Substitutions in a minibinder against a Spirosoma DUF2442 protein

The target is a DUF2442 domain-containing protein from Spirosoma.

Target sequence: MEGYGGTTPVIKKVTFPKRGKFEVSLEDGRSIMLPVSRFPSLQKVPLARRNKYIIGNGNTIIWHDCAEVYHIQDFFGFPDDYRYKG

Starting binder: QDLTIDDLVEASKEVFRELGVTLPPGYRDLFRANGEPPSPNAPPPGAFSEYEQANDEAARRARRRLLA

Modelled complex:
């Protein structure tokens, strides 16, 4: 996890503060704002359902209505992007 | 209905059994639904990182089962 600025990121929550964007907030106070359009499986989730998720091990987000399991590395663009693993 | 932590744990027991790995104590406390406080017994961050692939499979299985 050293590639995340020297501290292990722990996901606190995910919010949708702006149209077309979502924000991943970390327990250490950092956050990242991302375009939903980069994440097609999440984009397919109705707006009213995007608050229905479970956080696993502080590093995984499991949306009820999304077929793909998202990992913290998917949001930071690290080389080992597992979201499209076939 | 909505995916629950119980659904995830049940699927995880199956996946871990298939891998021949005992489900670690405290595994349920890894998961936290939106709007719930973290478990006071939650393991430290990164505690079960070697099970990440099994957790992914369990999550996909639990979701498929719910939608079936």

Every structure here is predicted, and every verdict on binding is computed from those structures rather than measured.

Variant 1. Q: What does Gln1Glu + Leu30Pro + Asp56Pro do to the predicted strength of the complex? A: Weakens it greatly, leaving no reliable pose. In the parent sequence (the best design so far), Gln1, Leu30 and Asp56 hydrogen-bond to target His64, Asn57 and His71, respectively. Proline lacks a backbone NH, so it could disrupt backbone pairing at position 30 or break the helix at 56.

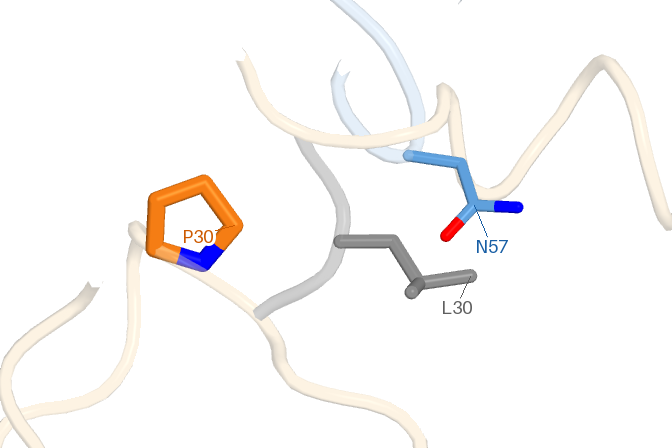
Leu30Pro laid onto the parent's pose near target Asn57, with the old side chain gray, the new one orange and target residues blue. Dashes in these pictures mark polar contacts in a single prediction; some don't hold up in repeat predictions, and the text doesn't count them.

Variant 2. Q: What happens to predicted binding with Asp2Trp + Leu30Phe + Phe31Tyr? A: It likely stays put, so the parent sequence stands. Binder position 2 trades a salt bridge with target Arg49 for packing against Arg49, Lys52 and His64. Phe30 keeps the backbone bond to target Asn57, and Tyr31 covers target Ile54 and Gly56 as phenylalanine did.

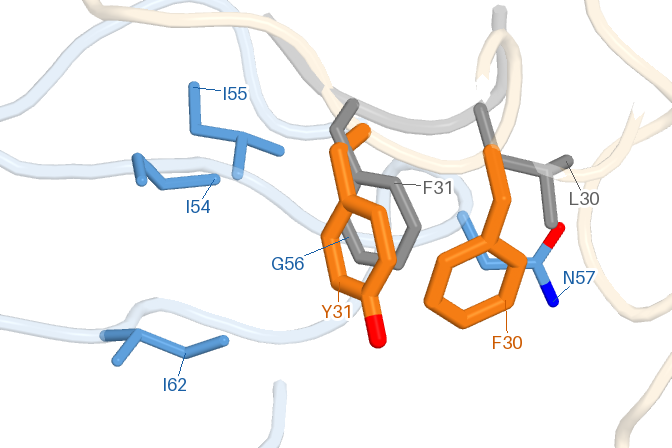
Phe31Tyr and Leu30Phe beside target Ile54, Gly56 and Asn57.

Variant 3. Q: How does Leu19Arg + Leu66Ala look for binding? A: Unremarkable, with predicted binding about unchanged, and neither is kept. Binder position 19 has no lasting target contact either way. Ala66 only grazes target His64, where leucine rested, so that contact appears dispensable.

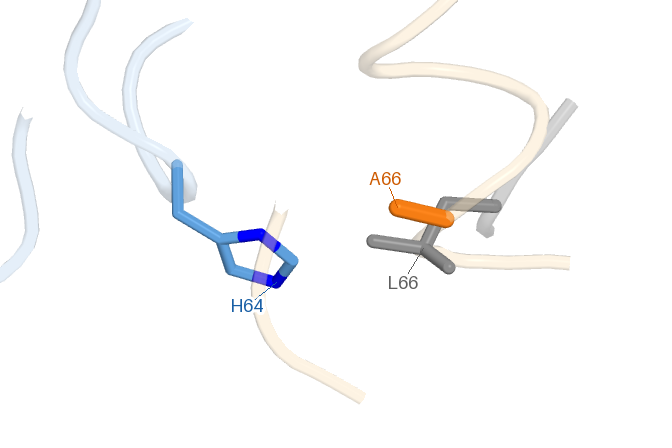
Leu66Ala beside target His64.

Variant 4. Q: If Ile5Phe + Leu30Phe went into the binder, would the modelled complex be more or less stable? A: Much less stable, with no dependable pose. The parent's Ile5 sits in the first helix against target Ile54, and Leu30 lies against target Asn57. Since variant 2 tolerates Phe30, suspicion falls on Phe5, whose ring may not fit.

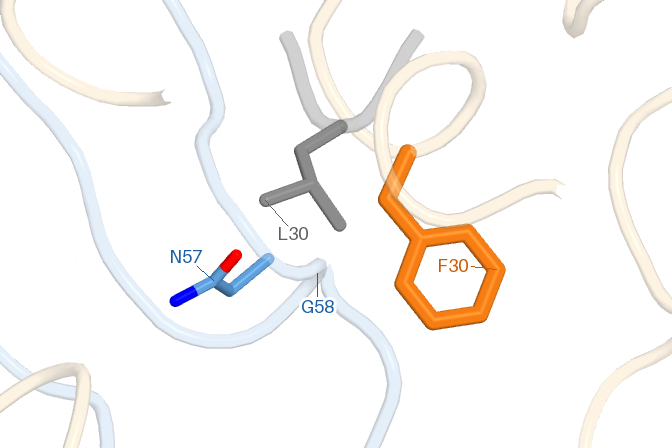
Leu30Phe near target Asn57 and Gly58.

Variant 5. Q: Does Leu8Glu + Asn34His help or hurt predicted binding? A: Hurts badly; the binder cannot be placed with confidence. The parent's Leu8 touches target Ile54 and Ile62, a greasy surface ill suited to a charge. Its Asn34 hydrogen-bonds to target Tyr53 and the backbone of Asn51, which histidine may be unable to copy. Either could be responsible.

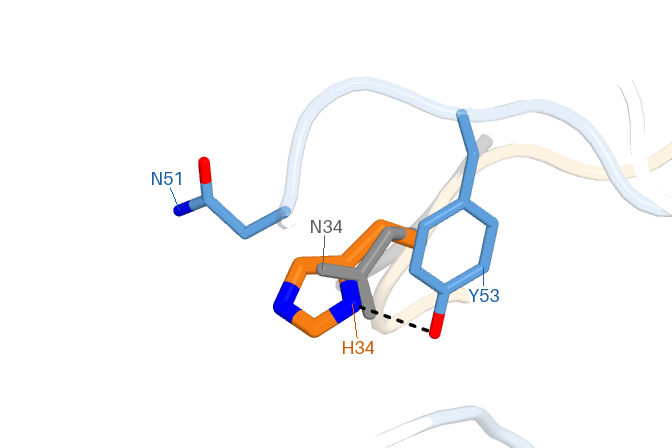
Asn34His near target Asn51 and Tyr53.

Variant 6. Q: What does Leu8Phe + Arg32Gln do to the computed strength of the complex? A: Nothing notable, and the parent sequence stays. Binder Phe8 keeps target Ile62 but loses Ile54. Gln32 gives up arginine's salt bridge to target Glu27 and its bonds to the Ile11 and Lys12 backbone, while preserving strand pairing with Ile55. New contacts from the second helix, including Arg60 against target Val69, may compensate.

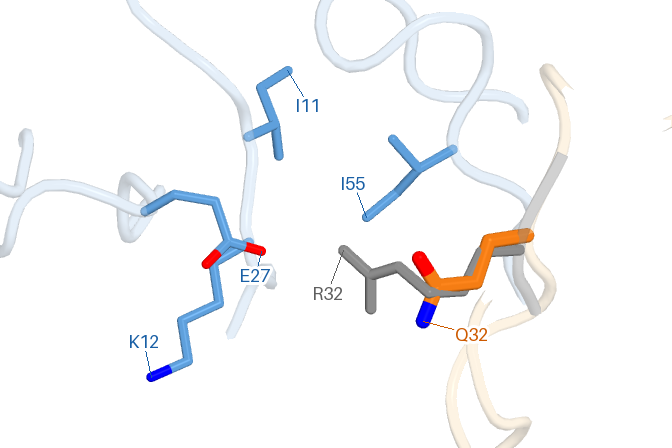
Arg32Gln with target Ile11, Lys12, Glu27 and Ile55.

Variant 7. Q: What happens to predicted binding with Asn34Ile + Arg63Phe? A: It likely drops sharply, and no trustworthy pose emerges. The parent's Arg63, in the second helix, hydrogen-bonds to the backbone of target His64, Asp65 and Cys66, while Asn34 holds target Asn51 and Tyr53. Neither new side chain can donate hydrogen bonds, a plausible cause at either site.

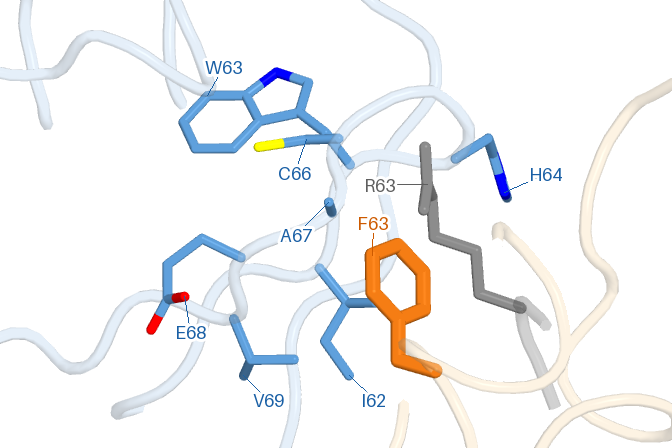
Arg63Phe near target Trp63, His64 and Cys66.

Variant 8. Q: How does Phe31Asn + Gln53Trp look for binding? A: Poor; predicted binding deteriorates. Binder Trp53 gains packing and a hydrogen bond with target Tyr84, where glutamine had no stable contact. However, Asn31 merely brushes the target strand whose Ile54 and Gly56 the phenylalanine covered, and binder Glu52 loses its bond to target His71. The losses apparently outweigh the gain.

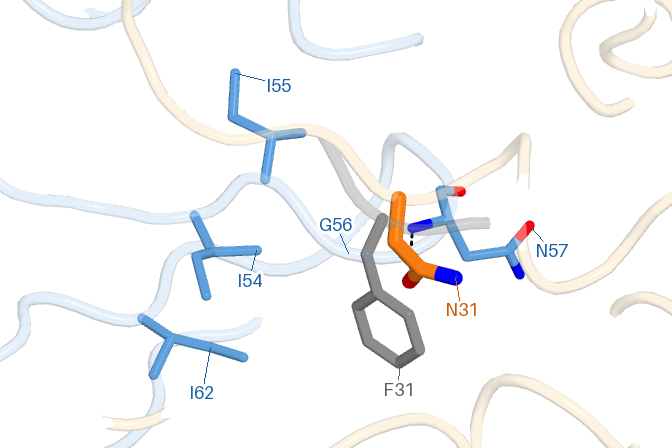
Phe31Asn with target Ile54, Ile55, Gly56 and Asn57.

Variant 9. Q: With Ile5Glu + Ala33Leu in the binder, would the modelled complex be more or less stable? A: Far less stable, without a convincing pose. Glu5 puts a charge where isoleucine met target Ile54. Leu33 adds bulk on the binder's strand, where alanine just reached target Tyr53 and Ile54. Either might spoil the fit.

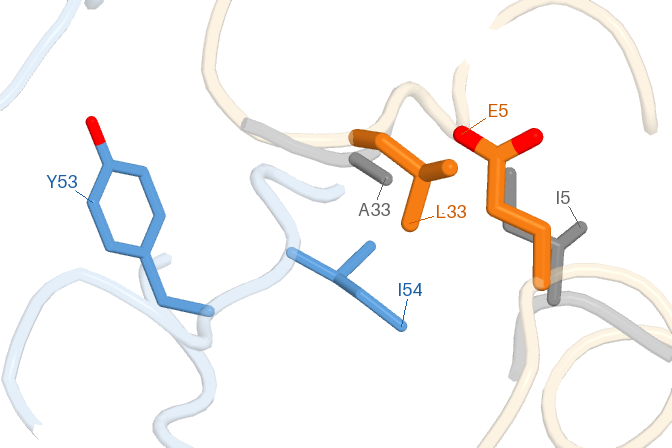
Ala33Leu and Ile5Glu near target Tyr53 and Ile54.

Variant 10. Q: Does Glu52Asp + Gln53Ala + Asp56His help or hurt predicted binding? A: Helps, and this becomes the parent sequence. Binder Glu52 and Asp56, in the second helix, both hydrogen-bonded to target His71. Now Asp52 bonds to target Asn59, Ala53 meets Tyr84, and His56 bonds to the Val69 backbone while lying against Val69 and Tyr82. Binder Leu19 and Glu57 also reach target Tyr84, and Phe31 reaches Ile62. Broader packing probably explains the gain, though no single substitution can claim it.

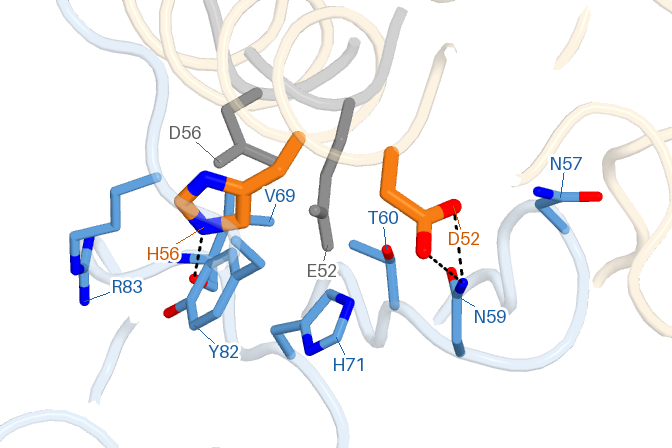
Asp56His and Glu52Asp among target Asn59, Val69, His71 and Tyr82.

Variant 11. Q: What does Phe31Tyr + Ala59Gly + Arg60Lys do to the predicted strength of the complex? A: Weakens it. Binder Lys60 touches target Val69 as arginine did, but Tyr31 loses target Ile62 and Gly59 hardly reaches it. Glycine may also loosen the helix. Tyr31 could matter more than in variant 2 because the parent's Phe31 now has an Ile62 contact to lose.

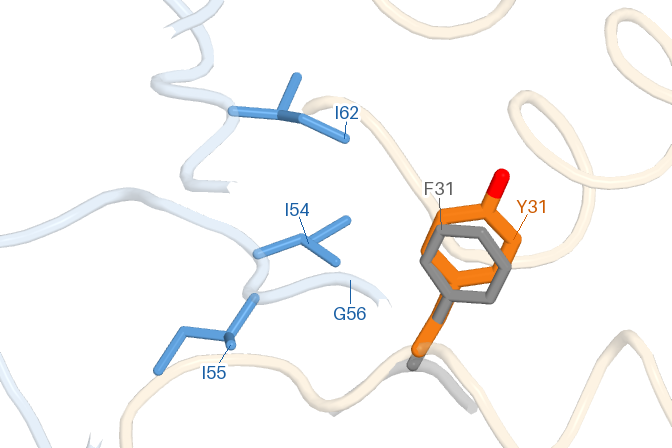
Phe31Tyr beside target Ile54, Gly56 and Ile62.

Variant 12. Q: What happens to predicted binding with Leu30Ser + Asn55His? A: It likely goes up, and both substitutions enter the parent sequence. Binder Ser30 sheds leucine's packing against target Asn57 but keeps the backbone bond. His55 settles against target Gly56 and Asn57, where asparagine made only slight contact. Binder Asp52 now bonds to target Asn57, and Ala54 meets Tyr84. The smaller serine may leave room for the histidine, but neither is tested alone.

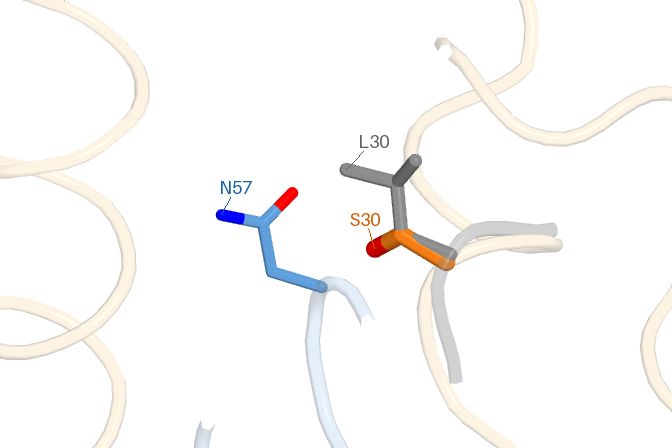
Leu30Ser beside target Asn57.

Variant 13. Q: How does Phe31Leu + Glu50Asp + His56Asn look for binding? A: Very poor; predicted binding deteriorates steeply. Binder Leu31 only skims the target strand and loses Ile62, while Ile5 and Leu8 leave target Ile54. Asn56 bonds to target His71 but forfeits Tyr82 and the Val69 backbone bond. Asp50 loses a faint touch on target Tyr84. Removing two rings plausibly undermines both patches.

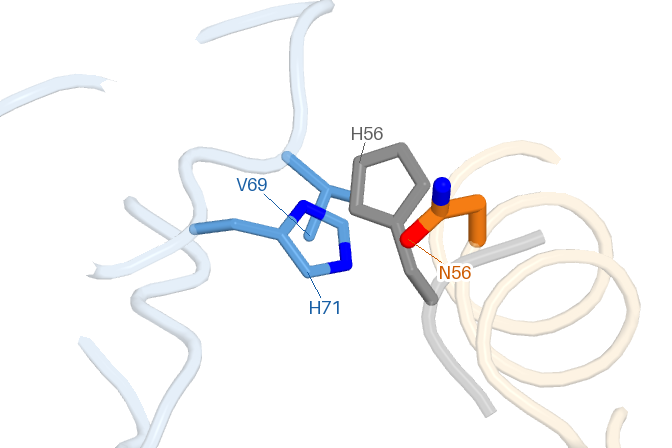
His56Asn near target Val69 and His71, with the old binder laid onto the new pose.

Variant 14. Q: If His55Asn + His56Asp went into the binder, would the modelled complex be more or less stable? A: Less stable. Restoring these starting residues costs binder position 55 its packing against target Gly56 and Asn57, and position 56 its hold on Val69. Binder Phe31 and Ala59 also lose target Ile62. Salt bridges form from binder Asp56 to target Arg83 and from Arg60 to Glu68 and Asp74, but seem not to replace the packing.

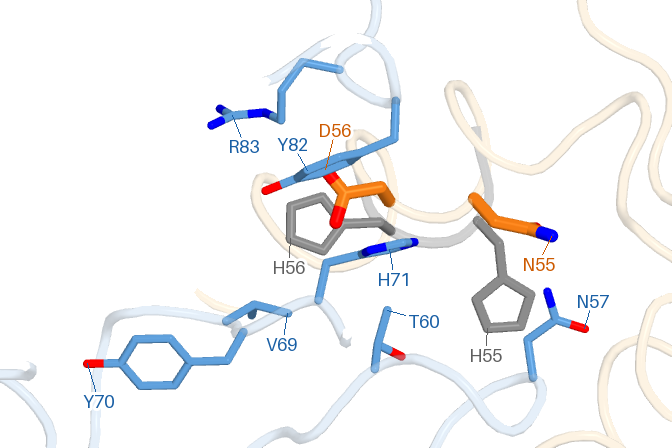
His56Asp and His55Asn among target Asn57, Val69, His71, Tyr82 and Arg83.

Variant 15. Q: Does Phe31Leu + Arg32Ala + Asn34Asp help or hurt predicted binding? A: Hurts greatly. Binder Leu31 retains only target Ile54, and Ala32 only the backbone pairing with Ile55. Asp34 still bonds to the target Tyr53 backbone but loses Asn51, as expected without asparagine's donor group. Variant 6 tolerates losing arginine's bonds, so positions 31 and 34 are the likelier causes.

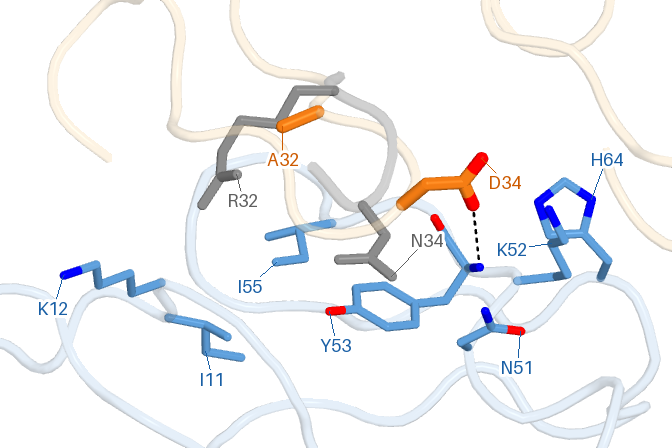
Arg32Ala and Asn34Asp with target Ile11, Lys12, Asn51, Tyr53 and Ile55.

Variant 16. Q: What does Phe31Tyr + Ala53Glu + Arg63Lys do to the predicted strength of the complex? A: Weakens it. Binder Tyr31 again misses target Ile62. Lys63 keeps bonds to the target Trp63 and Cys66 backbone but drops His64. Glu53 extends beyond target Tyr84 to Tyr82 and Arg83, yet binder Ala54 loses Tyr84, Asp52 loses Asn57 and Leu8 loses Ile54. These small losses may add up.

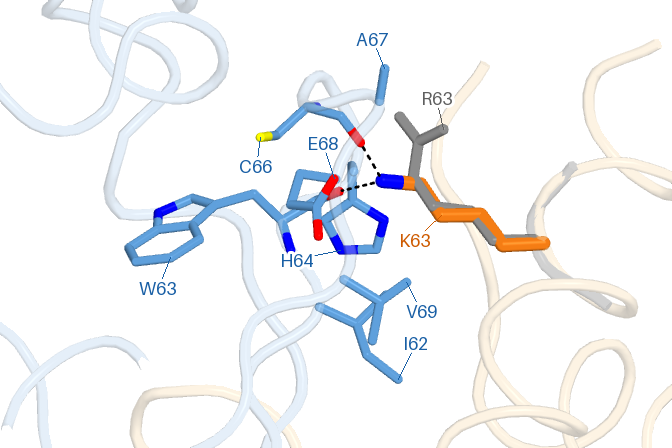
Arg63Lys with target Trp63, His64 and Cys66.

The best design is variant 12, carrying Leu30Ser + Glu52Asp + Gln53Ala + Asn55His + Asp56His. It is predicted to bind far better than the starting binder, with a confidently modelled interface.

Final binder: QDLTIDDLVEASKEVFRELGVTLPPGYRDSFRANGEPPSPNAPPPGAFSEYDAAHHEAARRARRRLLA

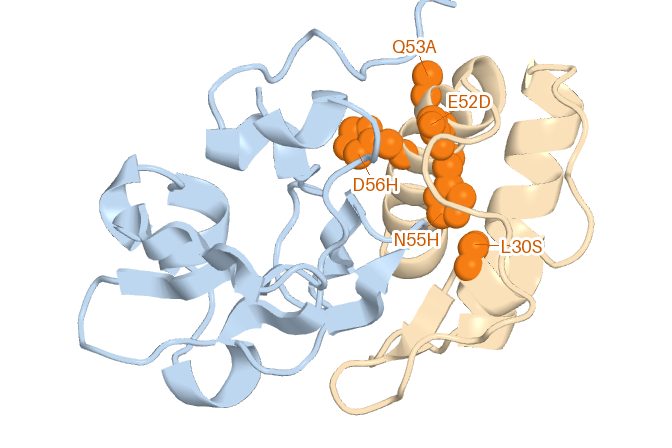
The final complex, with the target pale blue, the binder pale orange and side chains that differ from the start as orange spheres.

What does this target want? Substitutions always came in groups, so each preference is an inference. The predictions favor a binder segment, positions 30 to 34, that pairs with the target backbone from Tyr53 to Asn57. Phe31 covers target Ile54, Gly56 and Ile62, supported by nonpolar side chains at binder positions 5 and 8. Binder Asn34 supplies hydrogen bonds to target Asn51 and Tyr53, while positions 30 and 32 accept more variety.

On the binder's second helix, the predictions favor histidines at 55 and 56, against target Asn57 and the Val69, His71 and Tyr82 surface. These come with Ser30, Asp52, and alanines at 53 and 59, while Arg63 bonds to the target backbone around His64. The predictions disfavor charges facing target Ile54, smaller side chains at binder position 31, replacements for Asn34, proline or glycine in the second helix, and trading the histidines' packing for salt bridges.